Improving a nanobody against an Echinicola glyoxalase-family protein

The target is a glyoxalase/fosfomycin resistance/dioxygenase domain-containing protein from Echinicola.

Target sequence: MIKINPYLSFDGNCKEAMTYYQHCLGGKLSFMTMADGPMAEETPHEQLTQIMHAELRNGELVLMATDMQGPDGHRPGNDMGIQLIFDDEAEIHQCFDRLAEGGEIFEPVRKQFWGDIFGVLRDKFGKKWQVLLPSNQK

Starting nanobody, numbered sequentially rather than by an antibody scheme: QVQLVESGGGLVQAGGSLRLSCVVSGSVPNVLLEGWYRQAPGKQRELVAAIDFLGNIHYVDSVKGRFTISKDNAKKTVYLQMNSLKPEDTADYFCNLFVADGGYRDVWGQGTQVTVSS

Predicted starting complex, target first:
Amino acid sequence: MIKINPYLSFDGNCKEAMTYYQHCLGGKLSFMTMADGPMAEETPHEQLTQIMHAELRNGELVLMATDMQGPDGHRPGNDMGIQLIFDDEAEIHQCFDRLAEGGEIFEPVRKQFWGDIFGVLRDKFGKKWQVLLPSNQK
Amino acid sequence: QVQLVESGGGLVQAGGSLRLSCVVSGSVPNVLLEGWYRQAPGKQRELVAAIDFLGNIHYVDSVKGRFTISKDNAKKTVYLQMNSLKPEDTADYFCNLFVADGGYRDVWGQGTQVTVSS
Repeated sequence: MIKINPYLSFDGNCKEAMTYYQHCLGGKLSFMTMADGPMAEETPHEQLTQIMHAELRNGELVLMATDMQGPDGHRPGNDMGIQLIFDDEAEIHQCFDRLAEGGEIFEPVRKQFWGDIFGVLRDKFGKKWQVLLPSNQK
Repeated sequence: QVQLVESGGGLVQAGGSLRLSCVVSGSVPNVLLEGWYRQAPGKQRELVAAIDFLGNIHYVDSVKGRFTISKDNAKKTVYLQMNSLKPEDTADYFCNLFVADGGYRDVWGQGTQVTVSS
């Protein structure tokens, strides 16, 4: 069985972002800092607070993230997004409003003429989200 | 279960070369770091070389330019090519995986002895 988990890259603000996503999405959050990891002695002092690996887990929801950068550095783009699928109308509205705080709304979360509740945003950390409540799963 | 089996250690003359291999059997969910450590008698185990999950390669200063870490994912093998060996490189060499698996942990091999004679 193949599974997919988003793995997000940040440029020094992974802890802030993932803590905010815990506020928005719920669940258990864990961090491995460079200071607590196996590379601590090889890490410059100013980088010790950076996040080597983070996980947010809430049931089936798994988000992973890092402040580490590969050879290409950190290069934010605009051609990816994460869709969250809900089964509760109050939850989809509450989650969308929290995620959108300080960000940009492209499509306000609302019931579409075909029955789905749908919204699109870029959050204050530059990550794109879609929220969906399918009309056949109320 | 995951096992790491090192090979390629031995006795070598100063200035010589050795190639260490570490074969990984089994599977782990997320490998954050793959590396080689060494421990000389009476000393703490120290990182020698590592590859992180983003592909960055790290070396301790004393081996830079002389040692090369590499891997072959198809063979599940991590290599350490050691050139221009010095008596100071004499140690037990250990393969390591640092993994995220519901928590964070190290997986260690049994070690292979490298002895560099002058």

All structures and binding effects here are model predictions, so experiments might show something different.

The first mutant of the nanobody is L33Y/L54V/I57T. In the starting design, L33 in CDR1 rests against target loop residues P38 and M39. In CDR2, L54 lies along another target loop at M68, Q69 and G70, while I57 has no steady contact.

This mutant is a better predicted binder and becomes the template for further changes. Y33 keeps the leucine's partners and also reaches target M52, V54 covers the same loop as before, and T57 stays off the interface. Binder N30 now meets target M64, and binder A100 meets target H53. The larger ring at 33 may bridge the methionines better, but the three changes share the credit.

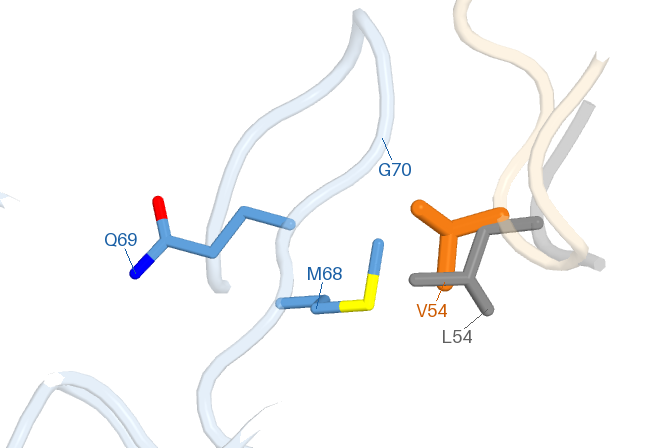
L54V beside target M68, Q69 and G70, with the old side chain in gray, the new one in orange and target residues in blue. Dashes in these pictures mark polar contacts in a single prediction; the description keeps to bonds found in a majority of the models.

Next is Y33D/N56E/Y104T. In the template, Y33 sits against target P38, M39 and M52, and N56 in CDR2 hydrogen-bonds to the backbone of target Q69. Y104 in CDR3 touches target M32 and H53 and hydrogen-bonds to the H53 backbone.

The modelled interaction gets much weaker, and no reliable pose emerges. Trading two aromatic rings for small polar groups, one of them a charge beside methionines, plausibly strips away hydrophobic contact. The template stays as it is.

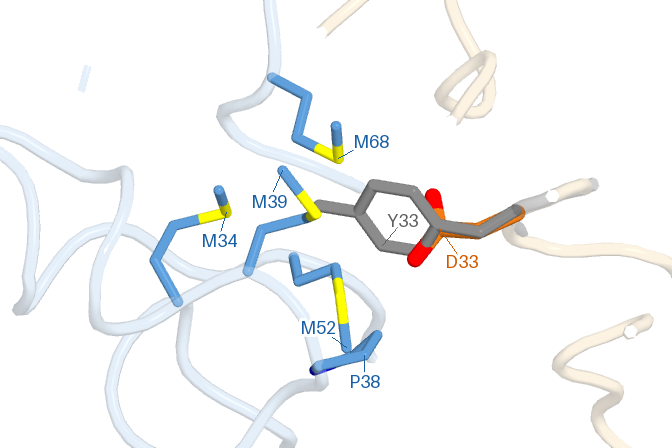
Y33D laid onto the template's pose, with target M34, P38, M39, M52 and M68.

F53Y/N56H/F98S alters the hydrogen-bonding asparagine along with two phenylalanines. F53 in CDR2 nestles against target Y7, T66 and M68, and F98 in CDR3 against target M32, P38 and M52.

The result is a far poorer predicted binder that cannot be placed on the target with confidence, so it is dropped. Serine could hardly cover the nonpolar patch under F98, although the added hydroxyl at 53 or the histidine at 56 may also contribute.

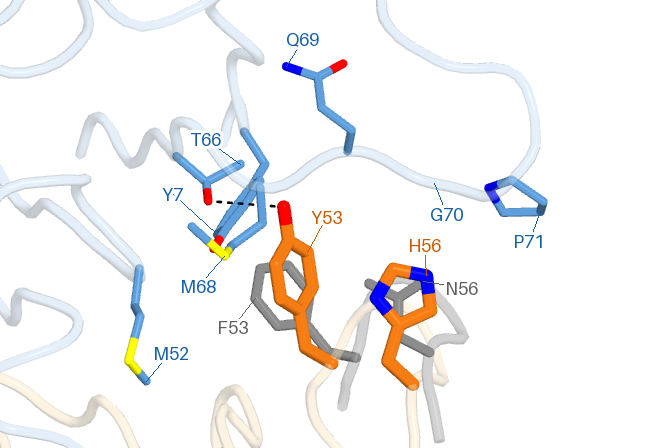
F53Y and N56H with target Y7, T66, M68, Q69 and G70 among the surrounding residues.

L32H/Y33F changes neighbors in CDR1. L32 leans on target H53, a strand residue, and Y33 spans target P38, M39 and M52.

This mutant is expected to be a much weaker binder and is set aside. With its pose uncertain, there are no contacts to explain why. Histidine may be too polar or the wrong shape for the leucine's place, or the tyrosine hydroxyl may matter more than its size suggests.

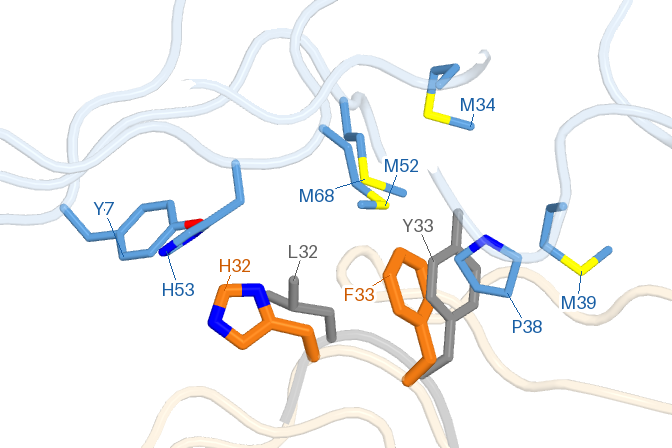
L32H and Y33F laid onto the template's pose, near target P38, M39, M52 and H53.

A50V enlarges a CDR2 alanine that only grazes target M39.

Predicted binding is essentially unchanged, and the template keeps its alanine. V50 still just brushes M39. Elsewhere, binder L32, N56 and F98 pick up target M52, G70 and G37 respectively, while binder L47 loses target M39 and binder Y104 loses target H53, hydrogen bond included. These gains and losses may roughly cancel.

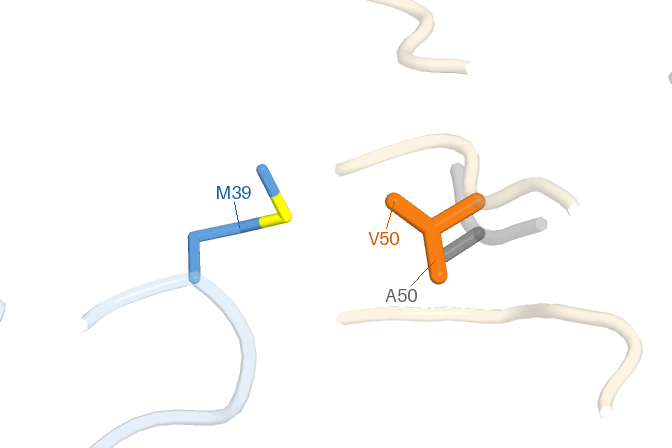
A50V next to target M39.

N30Y puts an aromatic ring in CDR1, where the asparagine touches target strand residue M64.

The mutant is a poorer predicted binder, so N30 stays. Y30 lies against target Y7 and H53 instead of M64, and binder A100 loses its own contact with H53. The ring seems to settle in a different spot, where it may compete with CDR3 for that histidine.

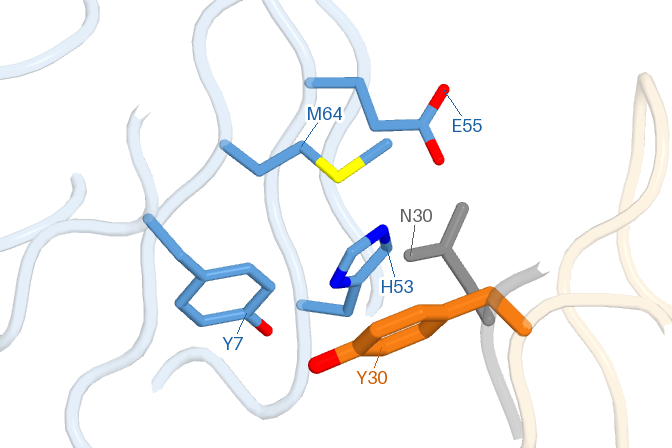
N30Y with target Y7, H53, E55 and M64.

Y33M/F53M/F98W swaps three aromatic residues for other hydrophobic ones. Y33 and F98 share target P38 and M52, with Y33 also on M39 and F98 on M32. F53 covers target Y7, T66 and M68.

Here the modelled interaction gets far weaker, with no trustworthy pose, and the changes are discarded. Hydrophobicity alone is apparently not enough. Flexible methionines may be poor substitutes for flat rings, and tryptophan may be too large at 98.

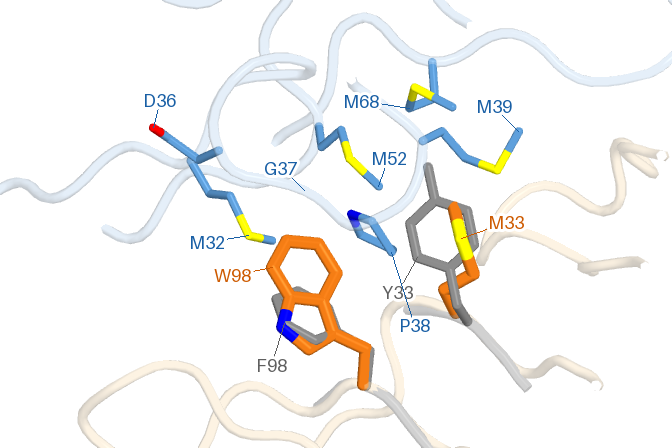
F98W and Y33M with target M32, D36, G37, P38, M39, M52 and M68.

N30H tries a smaller, more polar ring than tyrosine in place of the asparagine that meets target M64.

A weaker binder is expected, and the template is unchanged. H30 touches only target Y7, while binder F98 loses target M32 and binder A100 again loses target H53. Both rings tried at 30 give up M64 and disturb CDR3 contacts, which suggests that the compact asparagine fits this space better.

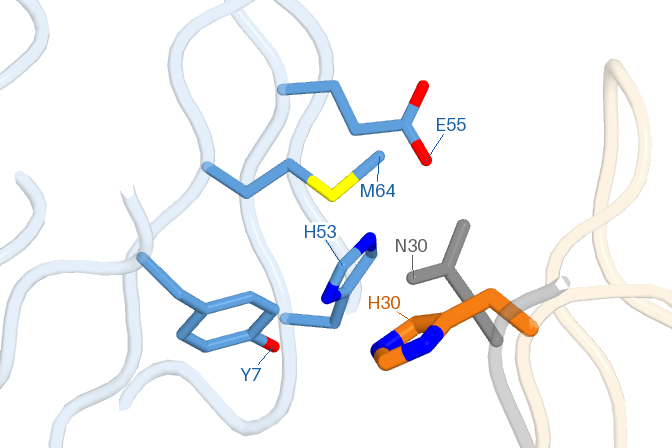
N30H with target Y7, H53, E55 and M64.

In V54I/N56G/F98Y, two changes face the same target loop: V54 lies along M68, Q69 and G70, and N56 bonds to the Q69 backbone. The third adds a hydroxyl to F98, which sits on target M32, P38 and M52.

This is a much poorer predicted binder, lacks a dependable pose and is not kept. Glycine cannot offer a side-chain hydrogen bond and may loosen CDR2, and a hydroxyl at 98 could be costly to bury among nonpolar groups. Neither can be separated from the effect of I54.

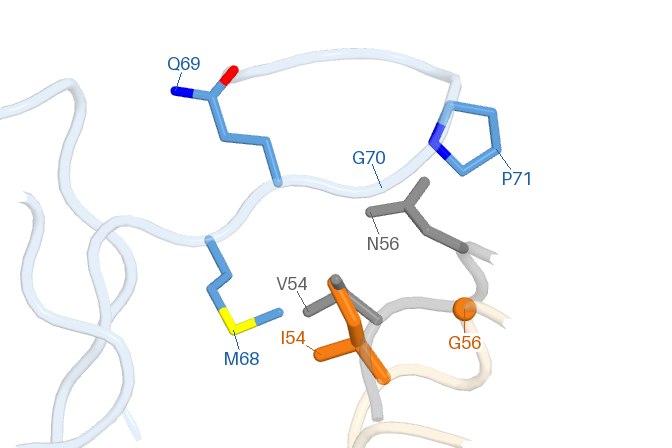
V54I and N56G beside target M68, Q69, G70 and P71.

T and K replace a CDR1 valine and a CDR3 arginine in V28T/R105K. Neither original residue is in steady contact with the target.

The modelled interaction gets stronger, making this mutant the new template. T28 and K105 also stay off the target, so their own contacts do not explain the gain. Binder L32 adds target M32 and M52, and binder F98 adds target G37, while binder Y104 lets go of target H53 and its backbone. The binder's loops may settle differently, though A50V shows some of the same shifts without a benefit.

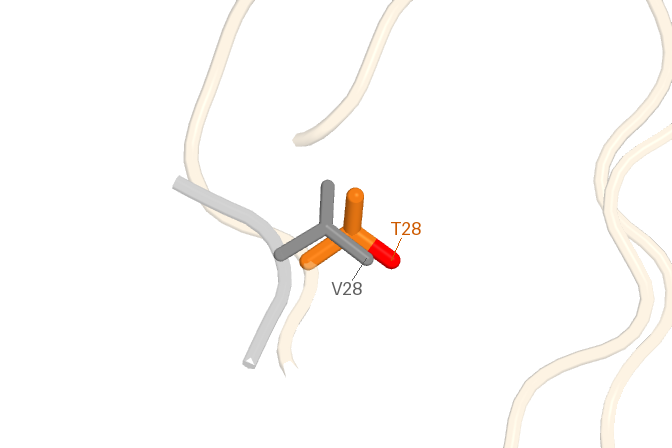
V28T, with no target residue near enough to be drawn.

F53Y/V54Y/F98L adds bulk in CDR2 and trims it in CDR3. F53 contacts target Y7, T66 and M68, V54 follows the target loop from M68 to G70, and F98 now covers target M32, G37, P38 and M52.

It is expected to be a far weaker binder, and its placement is unresolved, so the template stands. Two tyrosines might crowd the area around target M68, while leucine might leave part of the phenylalanine's patch uncovered.

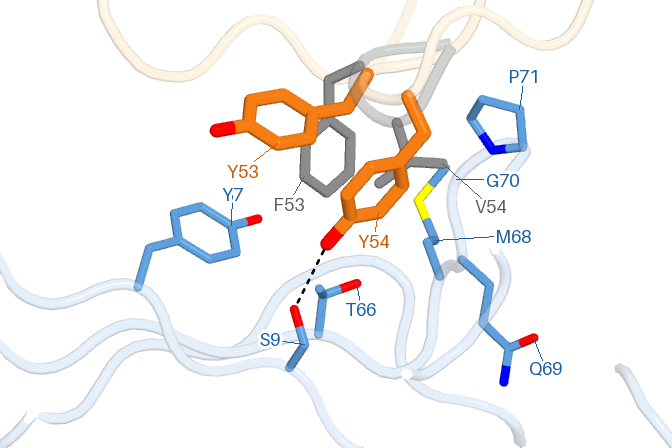
V54Y and F53Y with target Y7, S9, T66, M68, Q69, G70 and P71.

Y33G/D52S/Y104V shrinks a side chain in each CDR. Y33 rests on target P38, M39 and M52, D52 on target M68, and Y104 on target M32.

The mutant comes out as a far poorer predicted binder with no convincing pose, and it is left behind. Removing the whole side chain at 33 is a likely cause, since it would uncover a nonpolar patch, but the other two changes could matter as well.

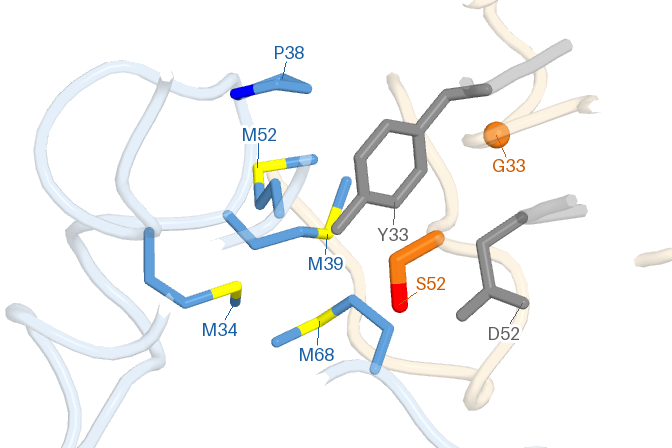
Y33G and D52S with target M34, P38, M39, M52 and M68.

A100L lengthens the small CDR3 residue that sits against target H53.

With this change alone, the modelled interaction gets much weaker and no reliable pose remains. The likeliest reading is that there is room for a methyl group against the target strand but not for a branched leucine. A100 is retained.

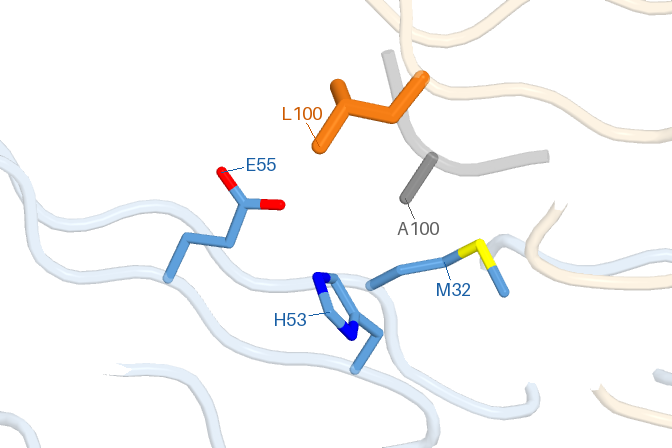
A100L with target M32, H53 and E55.

Y104P puts proline in CDR3, replacing a tyrosine whose only remaining partner is target M32.

This mutant is expected to be a stronger binder and takes over as the template. P104 still touches M32, and binder A100 now reaches that methionine too. Proline restricts the backbone, so it may hold CDR3 in a shape that suits the target. The aromatic ring is evidently dispensable in this template, though that does not show that threonine or valine would be tolerated.

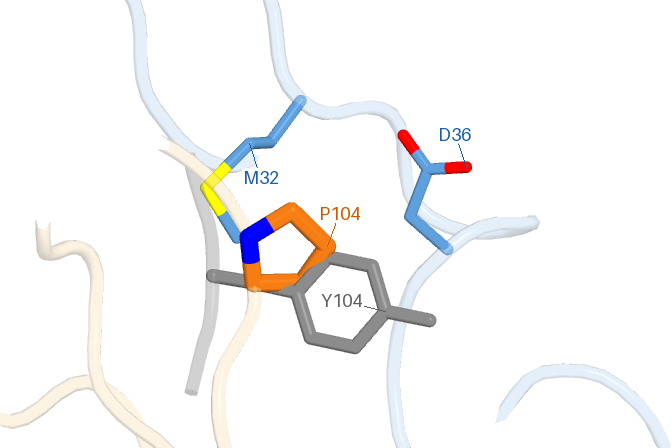
Y104P with target M32 and D36.

V54F/F98L adds a ring in CDR2 and removes one from CDR3. V54 lies on target M68, Q69 and G70, and F98 on target M32, G37, P38 and M52.

The pair gives a much poorer predicted binder and is not adopted. F54 keeps the loop contacts and extends to target T66, but binder F53 loses both T66 and M68. L98 holds on to target M52 alone. The new ring probably displaces its neighbor while the leucine underfills its site, and either could account for much of the loss.

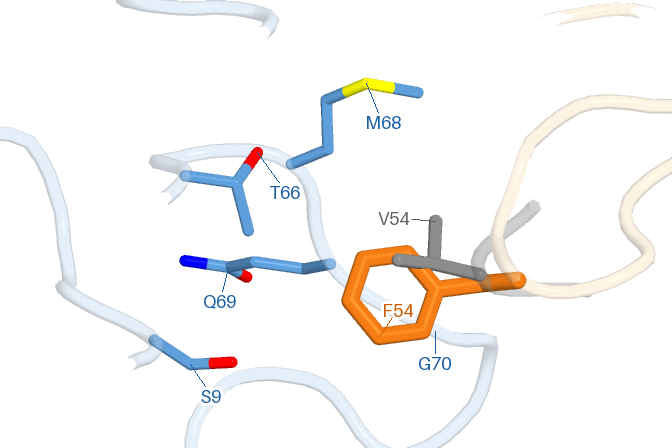
V54F with target S9, T66, M68, Q69 and G70.

The best design overall is the template that includes Y104P. It carries V28T/L33Y/L54V/I57T/Y104P/R105K, is a far better predicted binder than the starting nanobody, and has a confidently modelled interface.

Final sequence: QVQLVESGGGLVQAGGSLRLSCVVSGSTPNVLYEGWYRQAPGKQRELVAAIDFVGNTHYVDSVKGRFTISKDNAKKTVYLQMNSLKPEDTADYFCNLFVADGGPKDVWGQGTQVTVSS

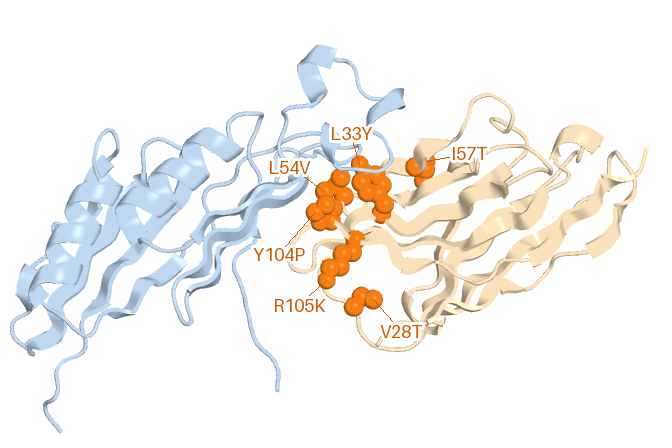
The whole final complex, with the target in pale blue, the binder in pale orange and side chains that differ from the start as orange spheres.

The predictions favor a binder that covers this methionine-rich surface with closely fitted, mostly nonpolar side chains. Three aromatic residues appear to carry the interface: Y33 on target P38, M39, M52 and M68, F53 on target Y7, T66 and M68, and F98 on target M32, G37, P38 and M52. Binder L32 adds aliphatic contact with target M32, M52 and H53. Every mutant that replaces one of these four is predicted to bind far more weakly, although none tests such a change alone.

Around that core, the models prefer compact binder residues: asparagine at 30 against target H53 and M64, valine at 54 along the target's M68 loop, and alanine at 100 with proline at 104 beside target M32. The best design also keeps the N56 hydrogen bond to the target Q69 backbone, and L47 and H58 against target M39. Conservative changes outside the contact surface can help too, as V28T/R105K does.

The predictions argue most directly against rings at binder position 30 and leucine-sized bulk at 100. More tentatively, since the evidence comes from combined changes, they disfavor aromatics at 54, small or charged residues at 33, and any departure from phenylalanine at 53 or 98.